Scientist: A leucine in one of the target's loops is surrounded by side chains from several binder helices. What are the two proteins?

Colleague: The target is a bacterial acylphosphatase, and the binder is an 85-residue minibinder. Structures and outcomes are all computed, not measured: each change in binding comes from how a structure prediction model rates that variant's interface.

Scientist: The target sequence is: MKQVRVTISGAVQGVFFRAFAQEEAEKLRITGWARNEPSGDVTVVAQGGEAFLKKYIKKLEQGPPLSRVDFVSVTWETPTTETFDHFEVVRE

The binder starts as: MRRPRSSSARSLLDEDDDSPSARAKYRMQKALLRAAKQGRGLSDSETILLRALIAIARSTDDQRVKREVIRALYELYVRYRRRLQ

Folding the sequences together gives this model.
């Protein structure tokens, strides 16, 4: 099991990015969370199998239909000390 | 007196974090795009409108403009769904 932290920049807030991130994570059995940042970015933390995480990152690079993704920063984090049991959309 | 709806205008700006309506609105967009790609359920003018609305939302950080795009997409979706009946 691996963990990744992804920061997505662009026209990515107000376009249901976090709902998209949650739905795609569930399809790939990925757990974690997504949060809107005051900067206008979206942060995603995701845990799962490495191969599924790589597929998930490609989905995040695409984004939901109304979004424009300008930049994606990916940081692989190991070892993880916290495990998540589902994928959560975080408010504030 | 009617109680306020949980899906206020503010929730559209912030993507209501625990709202099933956010998931439904995302899925609505996918359904419209699938219909346009497959050439069924949408007229040519509706497909042009859909693509124009998406381009507008992608071009701006103005949340008021995004809310209007989302509202217009919902109206288009209602018409599309009625044809599936």
């Amino acid at each position: 099991m691996k963990q990744v932290r992804v920061t997505i920049s662009g026209a990515v807030q107000g376009v249901f990015f976090r709902a998209f991130a949650q739905e795609e994570a569930e399809k790939l059995r990925i757990t974690g969370w997504a949060r809107n940042e005051p900067s206008g970015d979206v942060t995603v933390v995701a845990q799962g199998g490495e191969a599924f995480l790589k597929k998930y990152i490609k989905k995040l690079e695409q984004g939901p239909p109304l979004s424009r993704v300008d930049f994606v920063s990916v940081t692989w984090e190991t070892p993880t000390t916290e495990t998540f049991d589902h994928f959560e959309v975080v408010r504030e | 007196m009617r109680r306020p709806r949980s899906s206020s205008a503010r929730s559209l700006l912030d993507e209501d974090d625990d709202s099933p309506s956010a998931r439904a609105k995302y899925r609505m967009q996918k359904a419209l795009l699938r219909a346009a790609k497959q050439g069924r359920g949408l007229s040519d003018s509706e497909t042009i409108l859909l693509r124009a609305l998406i381009a507008i939302a992608r071009s701006t950080d103005d949340q008021r403009v995004k809310r209007e795009v989302i509202r217009a997409l919902y109206e288009l979706y209602v018409r599309y769904r009625r044809r599936l009946q």

So that leucine is the target's Leu66. The first step swaps binder aspartate 18 to leucine, at a loop position that grazes the target's Arg91. What happens?

Colleague: Computed binding holds about level, so the starting design stays. The leucine rests against the target's Arg18, Val89 and Arg91, apparently to little benefit.

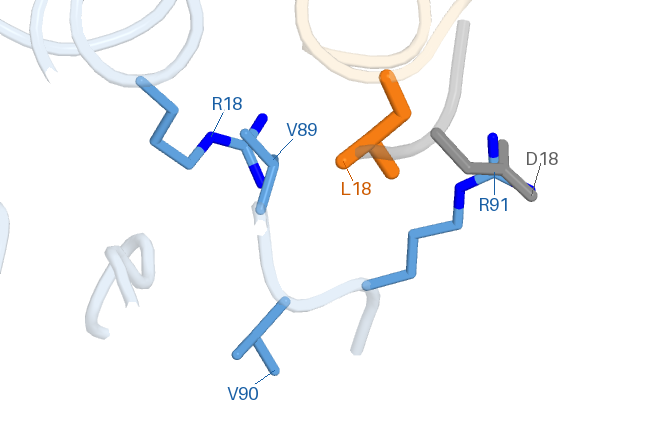
Aspartate 18 to leucine near target Arg18, Val89 and Arg91, with the old side chain gray, the new one orange and target residues blue. Dashes in these pictures mark polar contacts in a single prediction; the discussion ignores those that don't recur across predictions.

Scientist: And glutamate 15 to aspartate, in the binder's first helix? The glutamate has no lasting target contact.

Colleague: Predicted binding hardly moves, and the swap is dropped. The shorter acid finds no partner either.

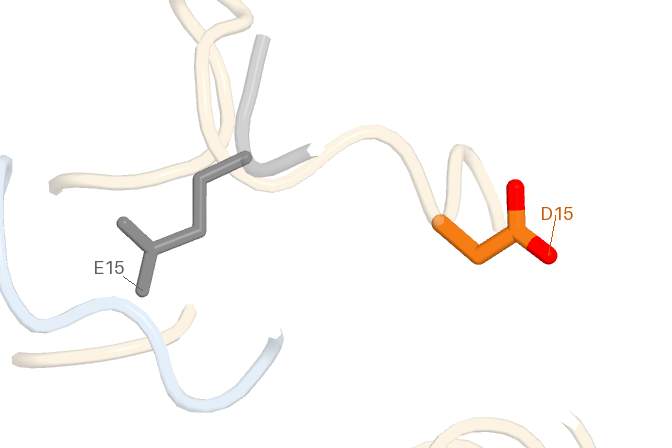
Glutamate 15 to aspartate, with no target residue close enough to draw.

Scientist: What about arginine 58 to glutamate, in the third helix? The arginine's side chain hydrogen bonds to the backbone of the target's Pro65 and Ser67 and lies against Leu66 and Ser67, while its own backbone bonds to target Arg68.

Colleague: Computed binding goes down sharply. Of those contacts, only the bond to Arg68 survives. Glutamate cannot donate hydrogen bonds to backbone carbonyls, which probably explains the loss.

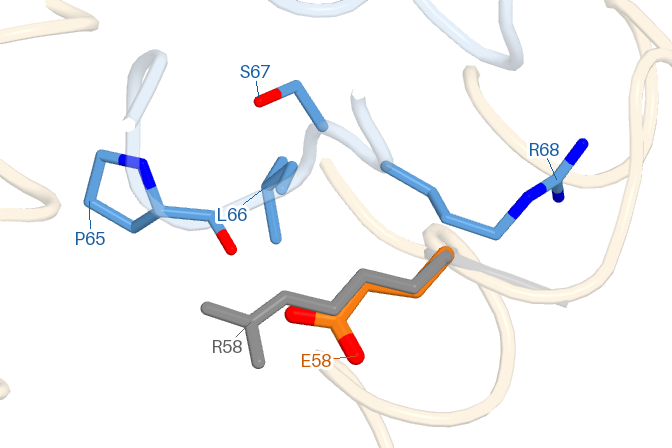
Arginine 58 to glutamate beside target Pro65, Leu66, Ser67 and Arg68.

Scientist: Suppose we swap the binder's unengaged glutamate 15 to histidine.

Colleague: That is predicted to boost binding, giving a new best design so far. His15 only brushes the target's Phe16, and binder Lys66 gains contact with target Gly14. Removing a negative charge may help, but such light contacts don't really explain the gain.

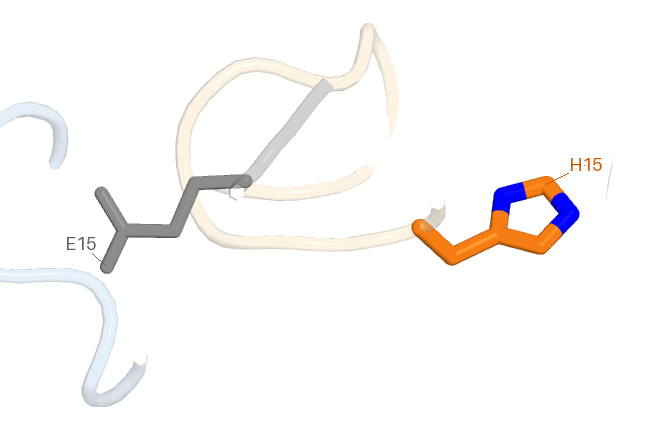
Glutamate 15 to histidine, with no target residue near enough to show.

Scientist: With His15 in place, take arginine 23 to glutamate, isoleucine 70 to phenylalanine and leucine 73 to isoleucine. In the second helix, Arg23 hydrogen bonds to the target's Gln22 and forms salt bridges with Glu23 and Glu26. In the fourth, Ile70 touches target Phe16 and Leu73 touches Leu66.

Colleague: Together they are predicted to diminish binding greatly. Both hydrophobic replacements keep their partners, but the new glutamate leaves the acidic patch and pairs with the target's Arg91. Losing the arginine's salt bridges is a plausible cause, though the swaps aren't tested separately.

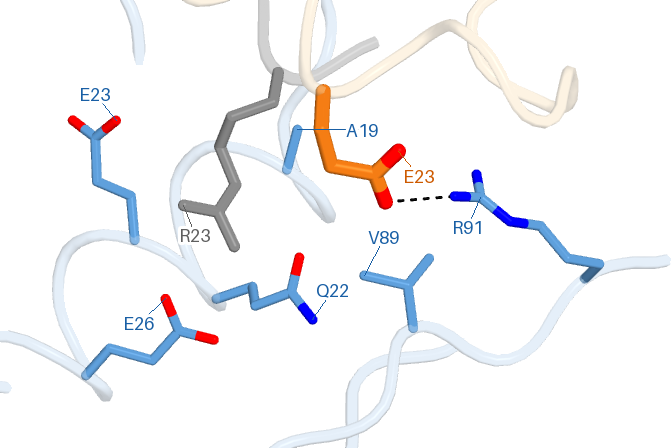
Arginine 23 to glutamate with target Gln22, Glu23, Glu26 and Arg91.

Scientist: How does arginine 58 to aspartate fare? Here the arginine bonds to the backbone of the target's Pro65 and Ser67, and touches Ser67 and Arg68.

Colleague: Computed binding goes far down, and the model cannot place the binder reliably. Like glutamate, aspartate likely puts negative charge where the loop needs a donor.

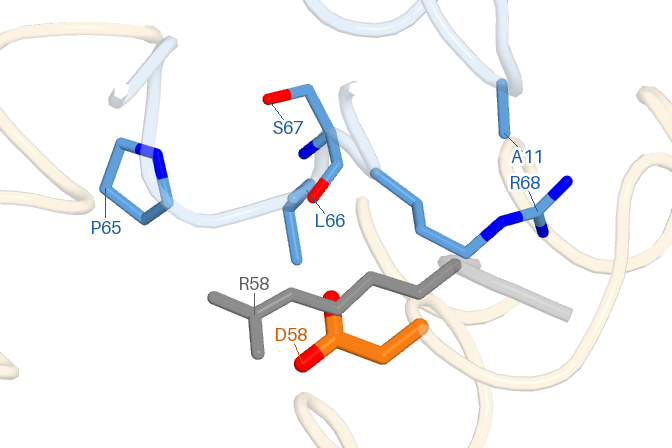
Arginine 58 to aspartate near target Pro65, Leu66, Ser67 and Arg68.

Scientist: Consider aspartate 17 to serine, tyrosine 26 to asparagine and isoleucine 54 to glutamate. Asp17 touches the target's Phe16 and pairs with Arg18. Tyr26 lies against target Phe20, Glu23, Pro64 and Pro65 and hydrogen bonds to Glu24, while Ile54 meets Leu66.

Colleague: The combination is predicted to diminish binding severely, leaving no trustworthy pose. It removes a salt bridge and a broad aromatic contact and puts a charge beside a leucine, so any of them could contribute.

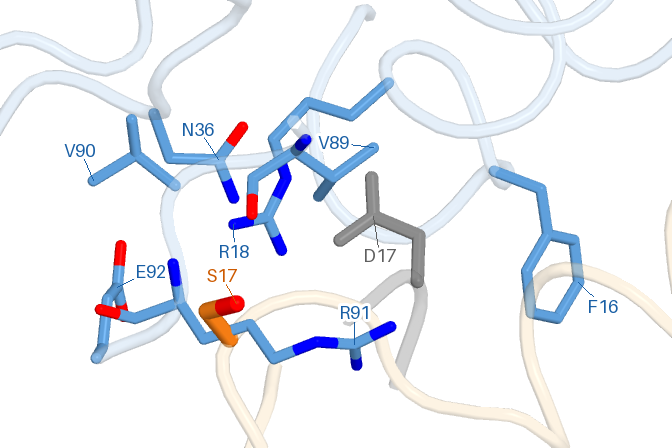
Aspartate 17 to serine, overlaid on the earlier pose near target Phe16, Arg18 and Arg91.

Scientist: What of lysine 25 to arginine, arginine 58 to methionine and lysine 66 to leucine? Lys25 touches the target's Phe16, and Arg58 holds the loop around Ser67. Binder Lys66, in the fourth helix, bonds to the backbone of target Gln13 and lies along Gly14 and Val15.

Colleague: Down goes computed binding, by a wide margin. Arg25 and the new leucine keep the packing, but the Gln13 bond disappears and Met58 only skims its loop. Losing donors at both 58 and 66 may be responsible.

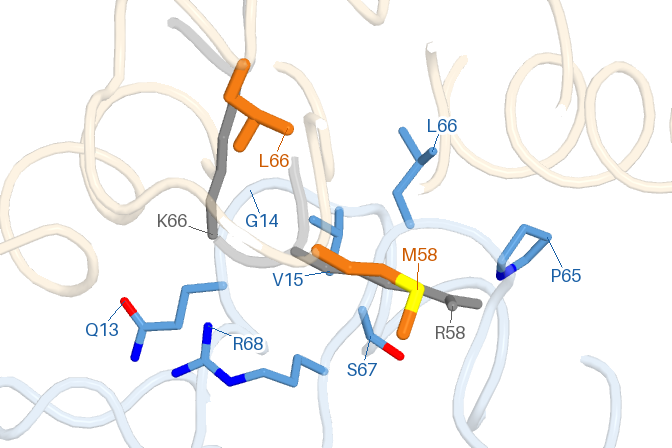
Arginine 58 to methionine and lysine 66 to leucine, with target Gln13 to Val15 and Pro65 to Arg68.

Scientist: Now proline 20 to valine, arginine 58 to glutamine and lysine 66 to tyrosine. The loop proline just reaches the target's Arg91, and the other two bond to backbone in the target's loops.

Colleague: Computed binding goes down heavily, with no dependable placement of the binder. Without new contacts to inspect, the loss can't be assigned to one swap.

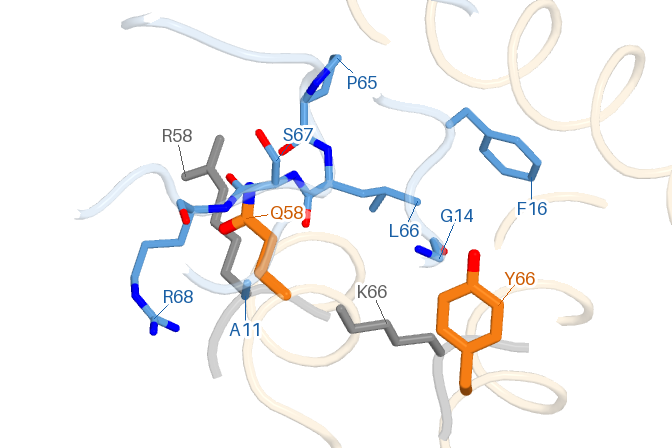
Arginine 58 to glutamine and lysine 66 to tyrosine, overlaid on the earlier pose near target Gly14, Phe16 and Ser67.

Scientist: And serine 7 to arginine, in a binder loop with no regular target contact?

Colleague: Predicted binding is essentially unchanged, so we keep the serine. The arginine stays unengaged too, although binder Tyr26 picks up the target's Ala19.

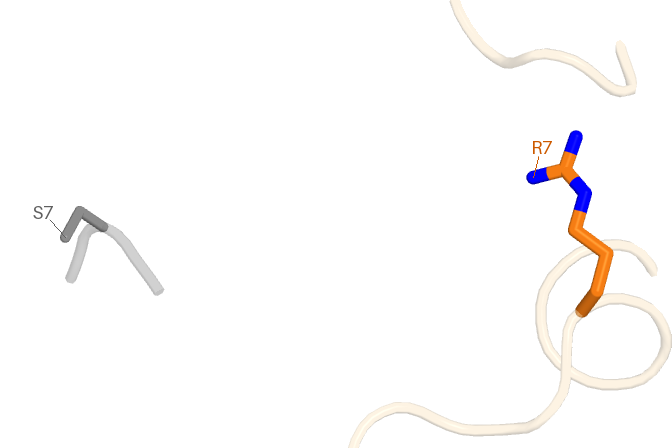
Serine 7 to arginine, with no target residue within drawing range.

Scientist: What if the only swap is lysine 66 to glycine, at the position touching the target's Gln13, Gly14 and Val15?

Colleague: Alone, it is predicted to diminish binding substantially. Glycine keeps none of those contacts, and binder Arg58 loses its packing against target Ser67. The lysine seems to anchor this loop, and glycine may also loosen the helix.

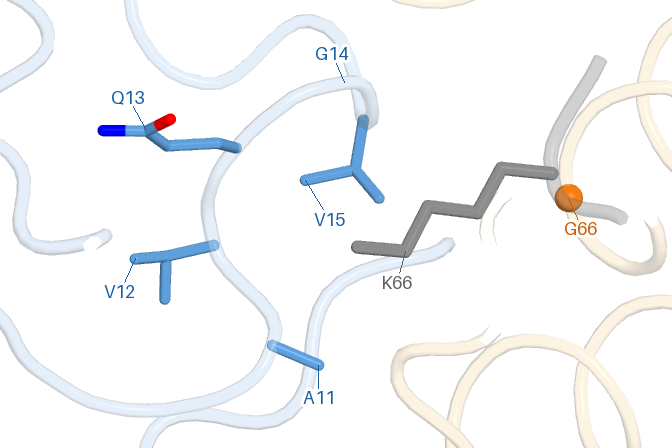
Lysine 66 to glycine beside target Gln13, Gly14 and Val15.

Scientist: Take aspartate 18 to serine, serine 19 to phenylalanine and arginine 58 to glutamine. In the best design so far, Asp18 pairs with the target's Arg18 and contacts Arg91, but sits near the like-charged Glu92. Ser19 grazes Arg91, and Arg58 holds the Ser67 loop.

Colleague: Computed binding goes up, and all three are carried forward alongside His15. Ser18 and Phe19 make no persistent target contact, while Gln58 keeps all the arginine's contacts. Binder Val69 now reaches target Leu66, and Tyr26 trades Pro65 for Ala19. Glutamine's amide suggests that position 58 needs a donor and can do without a positive charge, but which swap brings the gain is unresolved.

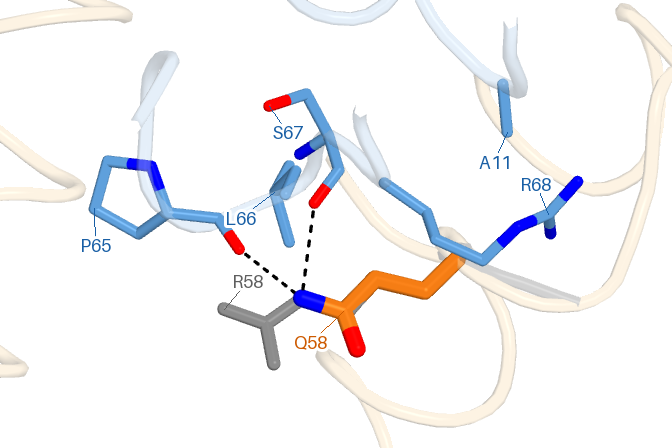
Arginine 58 to glutamine with target Pro65, Leu66, Ser67 and Arg68.

Scientist: From there, what about lysine 30 to leucine, glutamine 58 to arginine and leucine 84 to alanine? Lys30 pairs with the target's Glu23 near the like-charged Lys27, Gln58 bonds to the loop backbone, and Leu84 has no stable target contact.

Colleague: That set is predicted to diminish binding. Leu30 meets target Pro65 but gives up the salt bridge, and Ala84 stays clear. Arg58 fails to recover the bonds to Pro65 and Ser67, while binder Tyr26 and Gln29 lose theirs to target Glu24 and Val15. The lost polar contacts may matter, but this doesn't isolate glutamine against arginine.

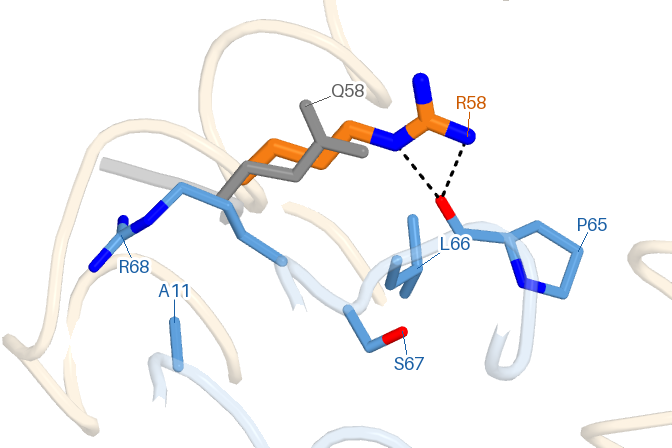
Glutamine 58 to arginine beside target Pro65, Leu66, Ser67 and Arg68.

Scientist: In the third helix, alanine 57 sits against the target's Leu66. What does alanine 57 to serine do?

Colleague: Computed binding stays much the same, and alanine is retained. Serine keeps the packing and adds a hydrogen bond to Leu66's backbone, which may only repay the cost of taking its hydroxyl out of water.

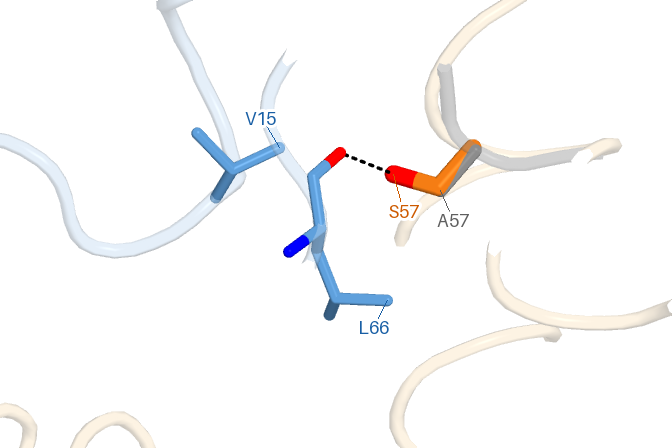
Alanine 57 to serine near target Val15 and Leu66.

Scientist: And alanine 57 to tyrosine, at that same contact with target Leu66?

Colleague: It is predicted to diminish binding steeply. Tyrosine still touches Leu66 and bonds to the backbone of target Gly14, but the binder shifts. Its Ala22 leaves target Phe16, and its Gln29 loses bonds to the Val15 and Leu66 backbone. The ring is probably too large for this space.

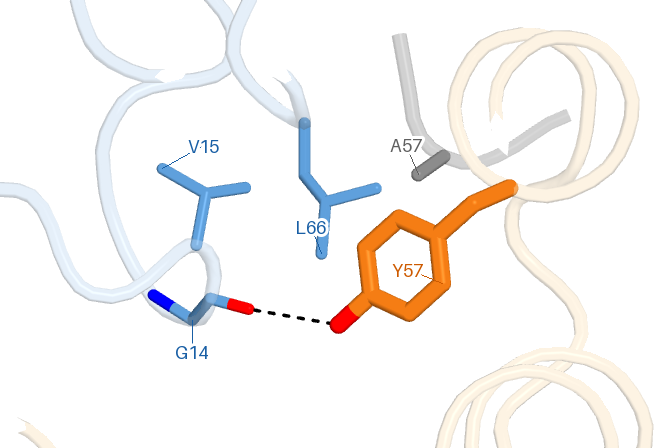
Alanine 57 to tyrosine with target Gly14, Val15 and Leu66.

Scientist: How about arginine 2 to tryptophan, arginine 23 to tyrosine and isoleucine 54 to valine? Arg2 has no settled target contact, Arg23 engages the target's Gln22, Glu23 and Glu26, and Ile54 touches Leu66.

Colleague: Computed binding goes down a long way. The binder changes position, with Trp2 against the target's Glu82 and Phe84, Tyr23 against Ala19, and Val54 still on Leu66. Arg23's salt bridges vanish, as they do with glutamate there, which is suggestive, though both variants carry other swaps.

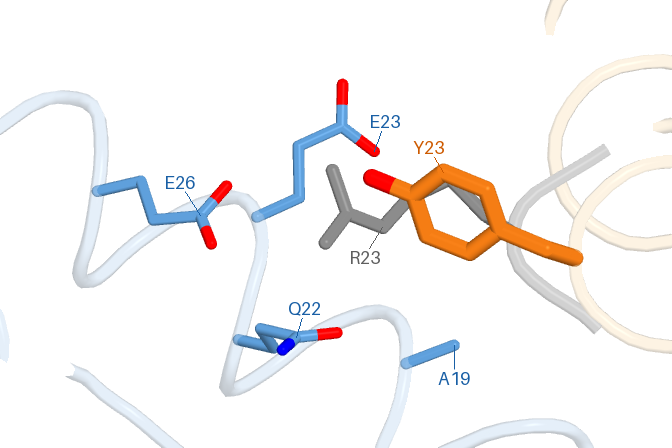
Arginine 23 to tyrosine near target Ala19, Gln22, Glu23 and Glu26.

Scientist: Which design comes out best overall?

Colleague: The one with glutamate 15 to histidine, aspartate 18 to serine, serine 19 to phenylalanine and arginine 58 to glutamine. It is predicted to bind better than the start, with a confidently modelled interface.

Its sequence is: MRRPRSSSARSLLDHDDSFPSARAKYRMQKALLRAAKQGRGLSDSETILLRALIAIAQSTDDQRVKREVIRALYELYVRYRRRLQ

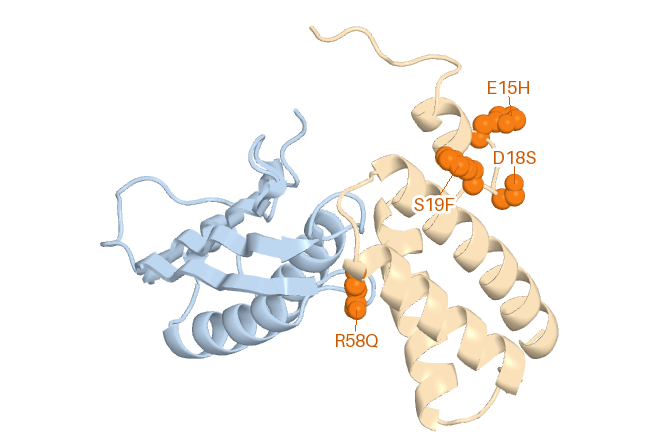
The final complex, with the target pale blue, the binder pale orange and side chains that differ from the start as orange spheres.

Scientist: So what does this target want from a binder?

Colleague: The predictions favor hydrophobic cover for the target's Leu66, from binder Ile54, Val69, Leu73 and a small residue at 57. Binder Ala22, Lys25 and Ile70 cover target Phe16, and the ring of Tyr26 lies against Phe20 and Pro64.

They also favor hydrogen bond donors for the target's loop backbone: glutamine or arginine at binder position 58, lysine at 66 and glutamine at 29. Binder Arg23, Arg27 and Lys30 supply positive charge to the acidic patch around target Glu23, though their roles are never isolated.

They argue against acids at 58, glycine at 66 and a bulky ring at 57. Evidence against replacing Arg23 or Tyr26, or putting hydrophobic residues at 58 and 66, comes only from combined swaps. Extra contacts are no guarantee of better predicted binding, so preserve those backbone bonds first.